# Side-chain swaps in a minibinder for a bacterial MPN domain

## The starting design and its pose

The starting design was an 81-residue minibinder that laid two helices against a bacterial MPN domain-containing protein.

Target sequence: MAHKKEVIRISRGAIDLLLVEARANPNIECCGLLGGRDGLISAVLPAKNALQSAKAYEIASEELFALFRRTRAEALEHLGIYHSHPKGENSPSPLDLERAFYPDAAYLIISPDLNASHPVRAFRIVAGRARELPLEIV

Starting binder sequence: MKKMTKKERIEQLKLDIEQAVKLFEKMIKNATEVAKNEVEDVGEPGALEKAFKLYKNAVKQFGKDLNFLLKQAKEIRKESA

A model of the two together, with the target as the first chain:
Amino acid sequence: MAHKKEVIRISRGAIDLLLVEARANPNIECCGLLGGRDGLISAVLPAKNALQSAKAYEIASEELFALFRRTRAEALEHLGIYHSHPKGENSPSPLDLERAFYPDAAYLIISPDLNASHPVRAFRIVAGRARELPLEIV
Amino acid sequence: MKKMTKKERIEQLKLDIEQAVKLFEKMIKNATEVAKNEVEDVGEPGALEKAFKLYKNAVKQFGKDLNFLLKQAKEIRKESA
């Protein structure tokens, strides 16, 4: 009985940072970790996409552990992970499901499209299946 | 930003090792849940293949993490006291 909440809470500031990063380079998926306290995502921890690809992302171990060290130093919980889809829809691809290593995390997928009605979408990905979660901007 | 002492770097490495193990355990647990879907949902084609790929990817990622952490340990060892 670990979780009963199905809403992902995120600060306006974090949303704004995600959109800026996703729009910065149309040829590369941006990616990183999401941190916060008390279930509120309030920190965006950008990582370099080691694949330099518009269709996939990977965070190399050196960068991943640097980000985990940062969360420890700032007393942040690791609440999620994000990446952008610079081309295509901001829902999980088959590759995203295959590489979803964080079943307890919120997966946020960002569209850089200025006209998207839902440019940031959140999912829980467990056992290779995604369930969309509502976002509440706090 | 202040420099970390050798003792502090060792403590950080210990925490990183614990984090790597925790991530690996979660990846294995997730892959096992996918494998169970094949058994419980006989109509779901390819679930066992998906689980095996998840296991393989988890082992590969853990190996990369351990290689990085070993490199860090060797760098700390080279530092004079």

All structures and effects on binding were computational judgements of a predicted interface, and none was measured.

The binder's first helix ran from a target helix bearing F65, F68, R69 and R72 to the target loops around F101 and A127. Its second helix returned past target E98 and F101 towards target E58, S61 and F65. Each variant was made from the best design so far, called the incumbent, and compared with it. Swaps always refer to binder residues.

## Charged borders and the aromatic patch

The K64R variant tied with the starting design on predicted affinity and was not kept. On the binder's second helix, K64 had formed a salt bridge with target E58, whereas arginine only grazed target S61. The tie suggested that this bridge contributed little.

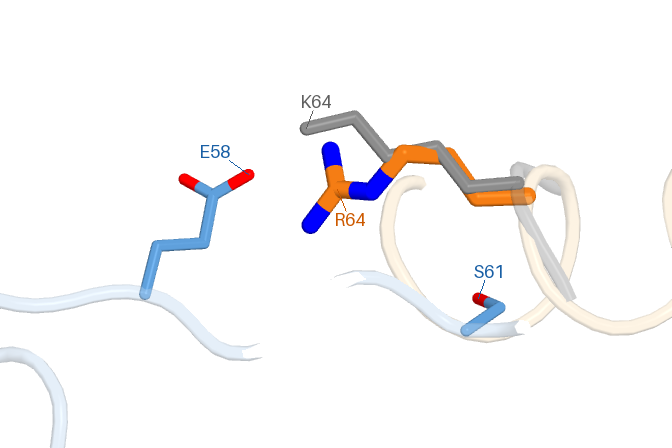
K64R beside target E58 and S61, with the old side chain in gray, the new one in orange and target residues in blue. Here and below, any dashes link polar atoms that lie close in one sampled model; the text counts only contacts that most of the models share.

The L15W+N37F variant was predicted to associate less readily than the incumbent. On the first helix, tryptophan extended the leucine's contact with target R72 to target F68 and R69, while phenylalanine settled against target R129, which asparagine had scarcely reached. However, binder D16 lost its salt bridge to target R72, and binder L23 left target F68. The added bulk may have disturbed more useful contacts than it created.

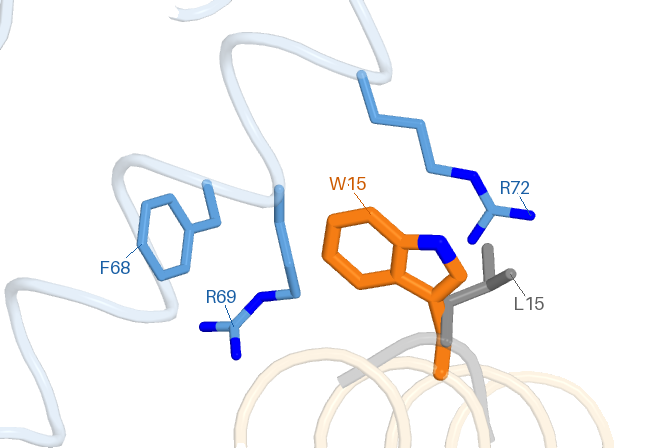
L15W with target F68, R69 and R72.

Against the target, the Q12Y variant performed worse than the incumbent in the predictions. Binder Q12, on the first helix, had hydrogen-bonded to target R72, and tyrosine rested against target R69 instead. Ring packing was apparently a poor substitute for that polar contact.

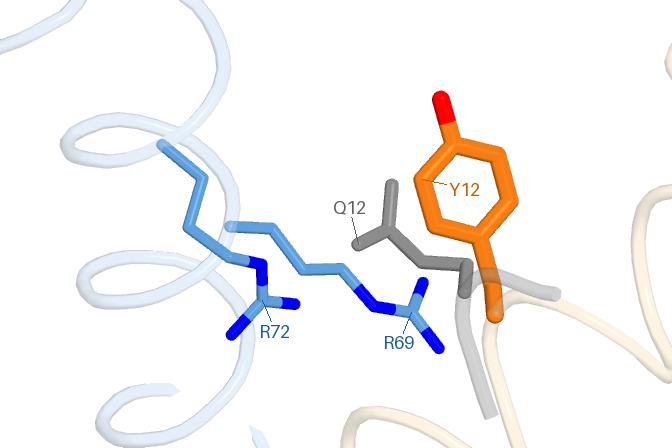
Q12Y alongside target R69 and R72.

The L23M+D65I variant drew level with the incumbent on computed affinity and was set aside. Methionine lay against target F68 and Y102, as leucine had. On the second helix, isoleucine kept the aspartate's contact with target F65 but gave up its hydrogen bond to target S61. Either both swaps were tolerated or their effects cancelled.

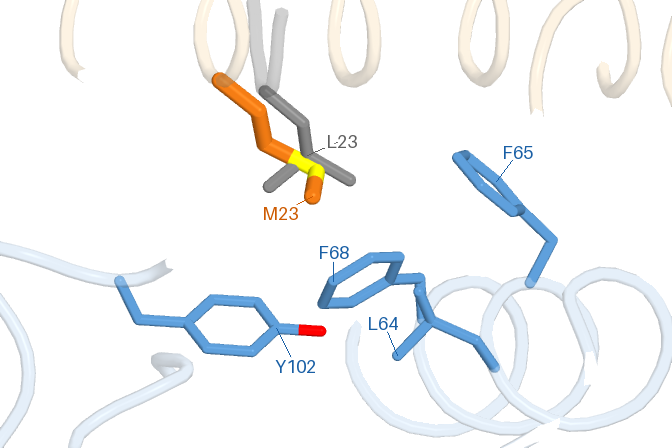
L23M among target L64, F65, F68 and Y102.

The Q12E+F52K variant was expected to associate more readily than the incumbent, and both swaps were carried forward. At binder position 12, the hydrogen bond to target R72 became a salt bridge, while position 52, on the second helix, had no stable target contact before or after. A carboxylate facing an arginine offered a plausible explanation, although neither swap was tested alone.

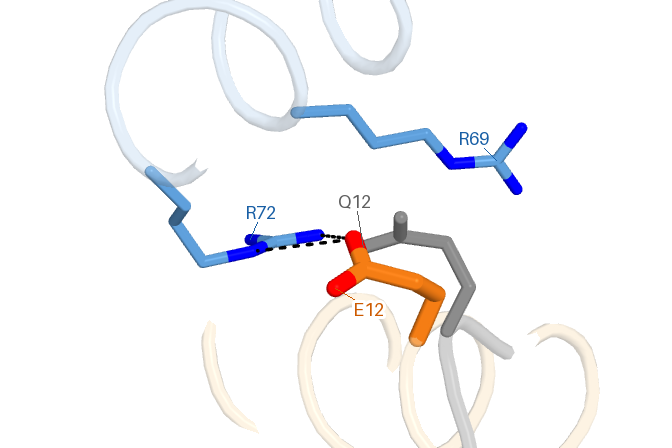
Q12E near target R69 and R72.

In the modelling, the E33N variant performed on par with the new incumbent and was not retained. Both glutamate and asparagine, late in the first helix, only brushed target A127, so there was probably little interaction to lose.

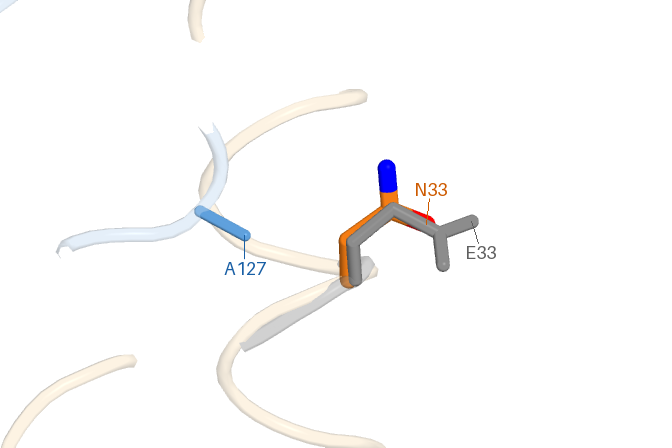
E33N next to target A127.

## The arginine pair and the loops across the site

The L15Y+Q19D variant lost heavily to the incumbent on predicted affinity. Tyrosine stayed against target R72, as leucine had. Aspartate kept the glutamine's contact with target F68 and gained a salt bridge to target R72, but no longer reached target F65, which binder L69 now touched. Binder L23 parted from target F68, and binder K26 lost its bridge to target D104. Another acid near the arginines thus carried no guarantee of improvement.

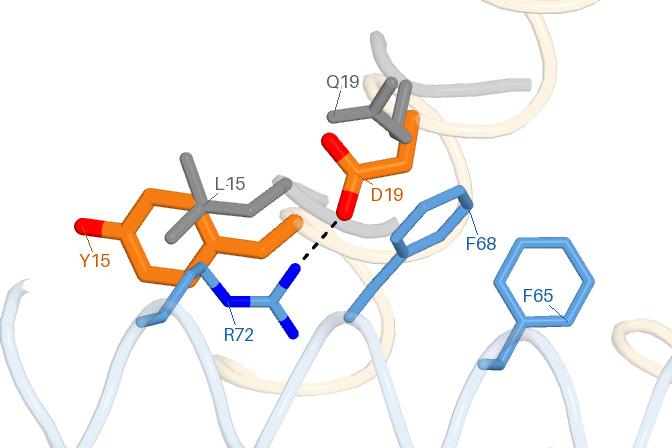
Q19D and L15Y with target F65, F68 and R72.

The D16E+K64R variant was modelled as associating far less readily than the incumbent. Glutamate preserved the aspartate's packing and its salt bridges to target R69 and R72, while the swap at position 64 again removed the bridge to target E58. Contacts were even gained elsewhere, so they did not explain the loss. Since K64R alone had been neutral earlier, suspicion fell on the longer acid at binder position 16.

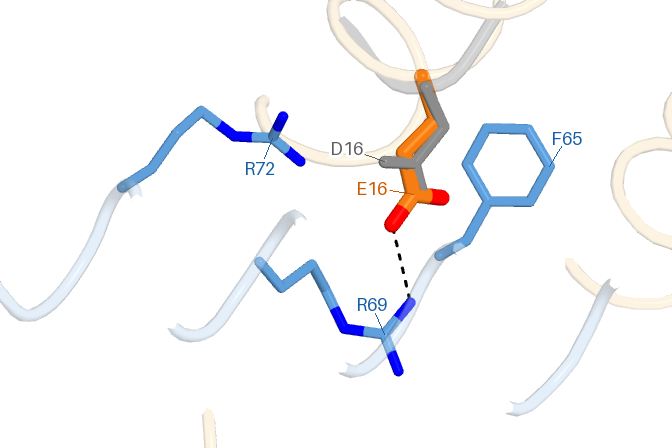
D16E beside target F65, R69 and R72.

The E44K+K50M variant performed better than the incumbent in the predictions, and both swaps were kept. Binder K50, on the second helix, had only skimmed target G128, whereas methionine packed against target E98. Binder N57 also gained a hydrogen bond to that residue's backbone, and binder E33 closed against target A127. In the binder's loop, E44 had bridged to target R129 in the starting design but had no stable contact in the incumbent, nor did the lysine here. Closer packing around the methionine was a likely, though unisolated, cause.

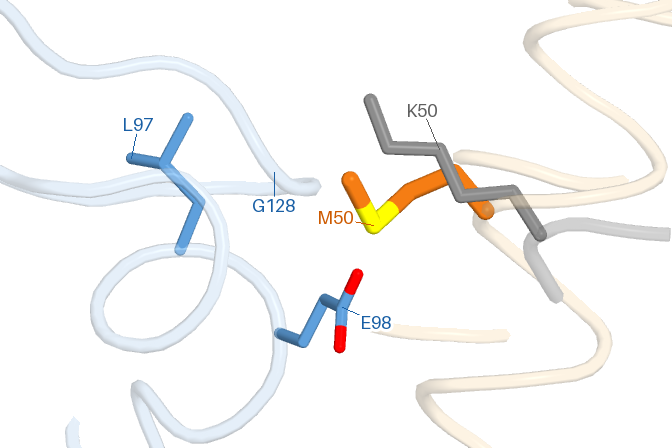
K50M with target L97, E98 and G128.

Against this incumbent, the L15Y+K64S variant lost on computed affinity. Tyrosine spread from target R72 onto target F68 and R69, and serine gave up the lysine's bridge to target E58. Binder E12 switched its bridge from target R72 to R69, binder D16 also lost target R72, and binder L23 left target F68. The resemblance to the L15W-containing variant suggested that a large ring here could unsettle its neighbours.

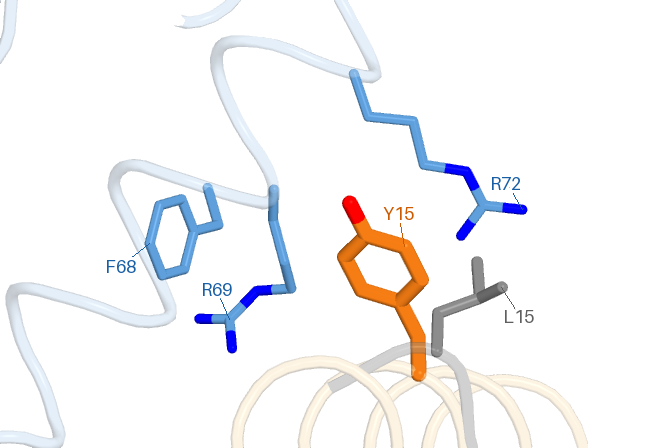
L15Y alongside target F68, R69 and R72.

The D16A+V34I variant was predicted to associate much less readily than the incumbent. Alanine still touched target F65 but could not replace the aspartate's salt bridges to target R69 and R72. Isoleucine met target A127 as valine had, although binder E33 lost that contact and binder K44 came near the like-charged target R129. The missing carboxylate seemed the likelier cause.

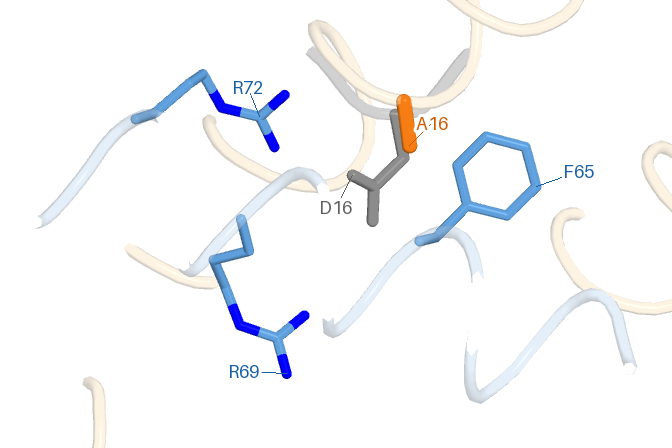
D16A near target F65, R69 and R72.

The L15P variant was computed to perform worse against the target than the incumbent. Proline retained the leucine's contact with target R72, but binder E12 lost its bridge to that arginine. Lacking a backbone amide hydrogen, proline may have distorted this stretch of the first helix.

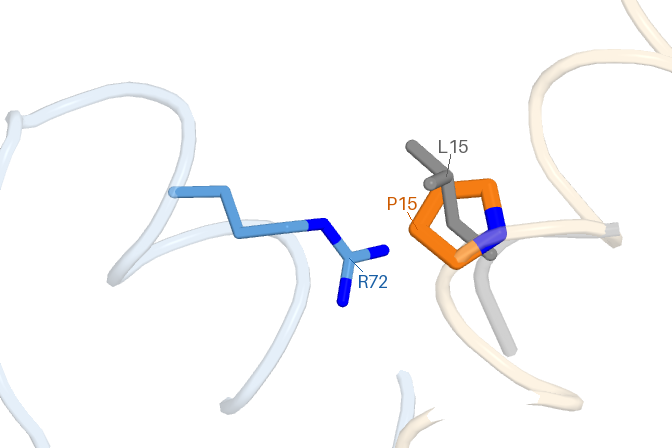
L15P next to target R72.

The D16M variant lost to the incumbent by a wide margin on predicted affinity. Methionine maintained packing with target F65, but the bridges to target R69 and R72 disappeared, and binder L23 and E33 lost their packing against target F68 and A127, respectively. This single swap isolated the importance of binder D16. Together with the alanine and glutamate variants, it implied that both charge and short reach mattered.

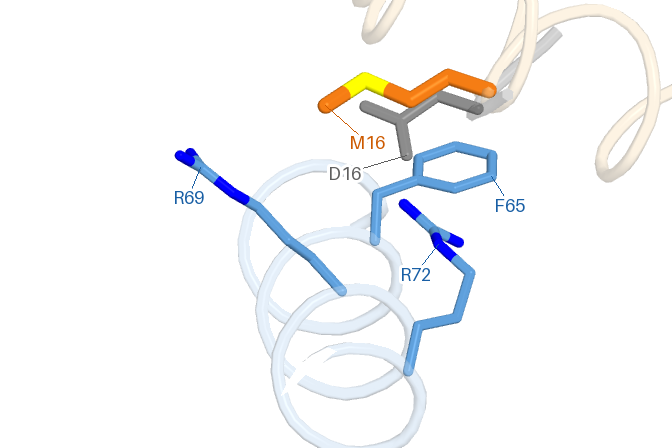
D16M with target F65, R69 and R72.

## The surfaces around target F65 and E98

The A20S+M50A variant was expected to associate far less readily than the incumbent. Serine, on the first helix, remained against target F65, placing a hydroxyl by a ring that had faced a plain methyl group. Alanine at position 50 fell short of target E98, and the contacts that binder E33 and N57 had gained alongside the methionine vanished. Burying a polar group, losing that packing or both could have been responsible.

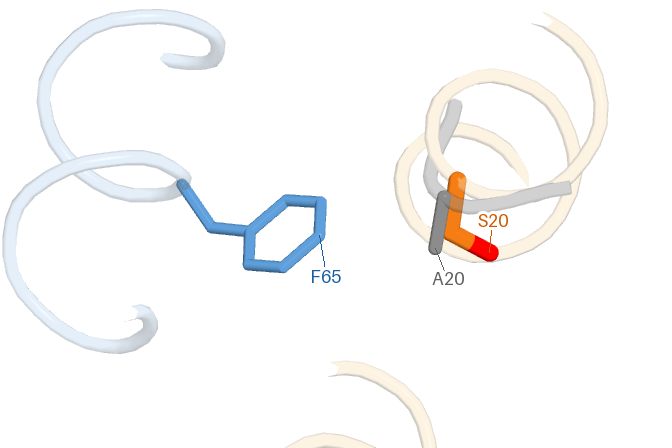
A20S beside target F65.

The D65Y variant outperformed the incumbent in the modelling and replaced it. Aspartate had hydrogen-bonded to target S61 and touched target F65. Tyrosine gave up the hydrogen bonding but lay against both target L64 and F65, while binder K26 added packing with target D104. An aromatic ring probably suited this hydrophobic surface, reaching further across it than isoleucine had in the earlier tied variant.

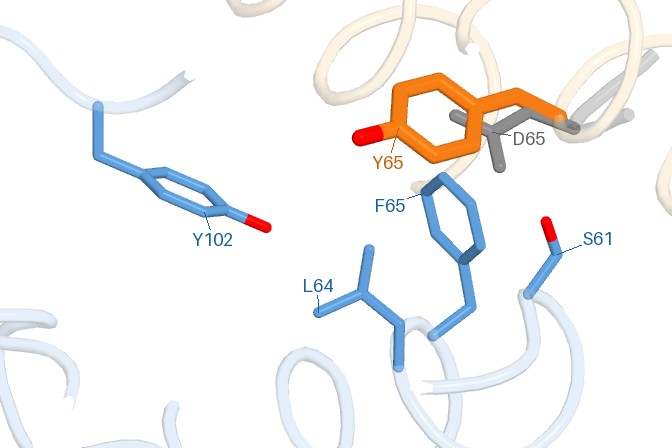
D65Y among target S61, L64, F65 and Y102.

The E12K+L54Q variant fell far behind the incumbent on computed affinity. Binder E12 had bridged to target R72, and binder L54 had rested against target E98. The variant could not be placed reliably on the target, so its contacts were unknown. Repulsion between lysine and the target's arginines was plausible, as was a cost from making a packing leucine polar.

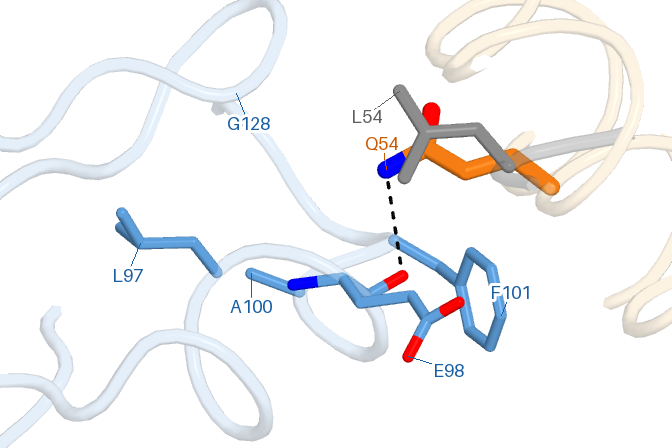
L54Q with target L97, E98, A100, F101 and G128.

The F68Y variant was predicted to associate about as readily as the incumbent and was not adopted. On the binder's second helix, the ring still covered target S61, E62 and F65, and its new hydroxyl hydrogen-bonded to target R69. That bond may only have repaid the cost of taking the hydroxyl out of water.

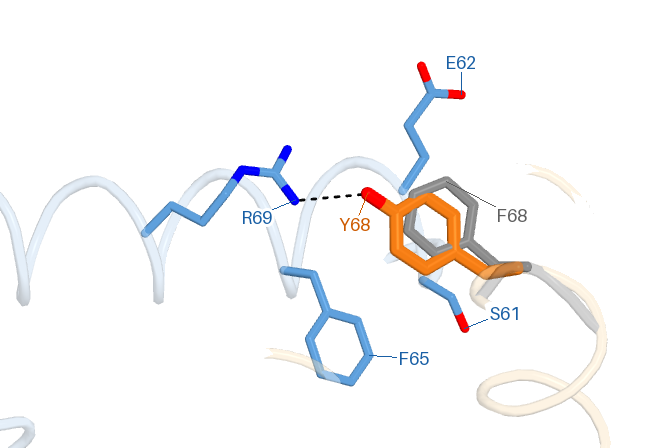
Binder F68Y alongside target S61, E62, F65 and R69.

In the predictions, the N57F variant performed worse than the incumbent. Asparagine had touched target F101 and hydrogen-bonded to the backbone of target E98. Phenylalanine packed against target R99 and F101 but could not make that bond, and the extra nonpolar contact apparently failed to compensate.

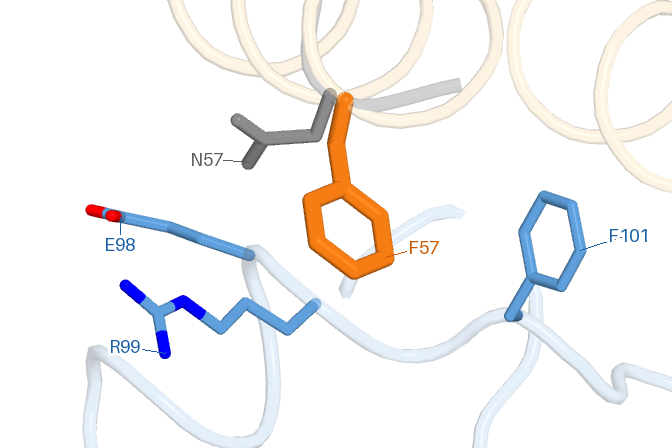
N57F near target E98, R99 and F101.

The E12G+F68L variant lost heavily to the incumbent on modelled affinity. Glycine removed the salt bridge to target R72 and may have loosened the helix. Leucine kept the phenylalanine's contacts with target S61 and E62 but not with target F65. Although binder Y65 gained packing with target S61, binder L54 and N57 lost their hold on target E98. The cost could not be divided between the swaps.

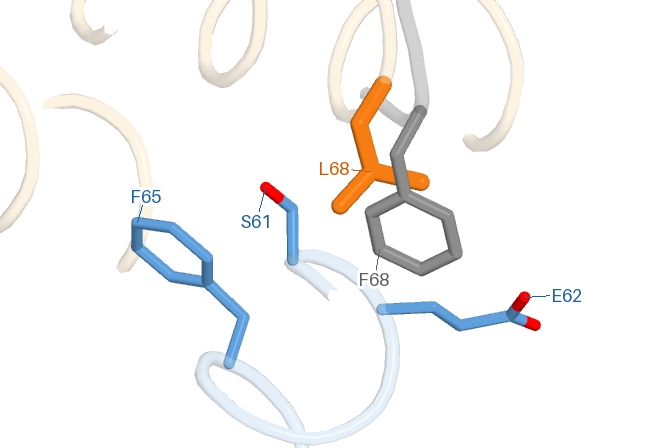
Binder F68L with target S61, E62 and F65.

## The interface as a whole

The best design was the D65Y variant, which carried Q12E+E44K+K50M+F52K+D65Y relative to the start. It was predicted to bind far better than the starting design, with a confidently modelled interface.

Final binder sequence: MKKMTKKERIEELKLDIEQAVKLFEKMIKNATEVAKNEVEDVGKPGALEMAKKLYKNAVKQFGKYLNFLLKQAKEIRKESA

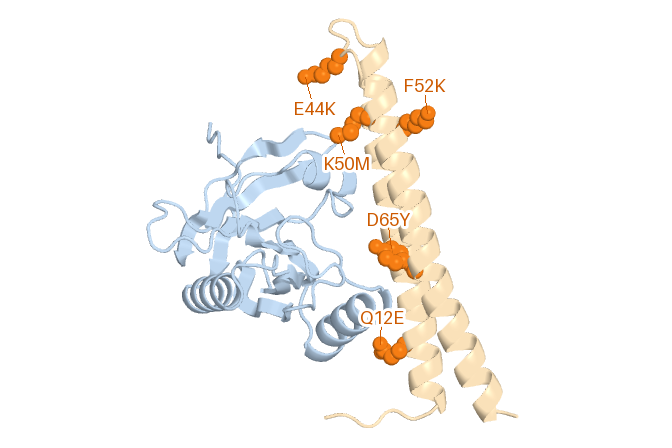
The whole final complex, with the target in pale blue, the binder in pale orange and side chains that differ from the start as orange spheres.

The predictions favored acids facing target R69 and R72, most clearly aspartate at binder position 16 and probably glutamate at 12. Around target L64 and F65 they favored nonpolar cover, with tyrosine at binder position 65 and, on the weaker evidence of paired swaps, alanine at 20 and an aromatic ring at 68. Near target E98 they favored a hydrogen-bonding asparagine at binder position 57, probably supported by methionine at 50 and leucine at 54. Binder positions 23, 33 and 64 appeared to tolerate modest changes, and the lysines at 44 and 52 had no demonstrated benefit of their own.

The predictions disfavored variants that removed or lengthened the acid at binder position 16, put tyrosine, lysine or glycine at 12, or replaced the leucine at 15 with proline or a large ring. Added bulk fared best where it met the target's hydrophobic surface, and poorly where it cost a polar bond to target R72 or the backbone of target E98.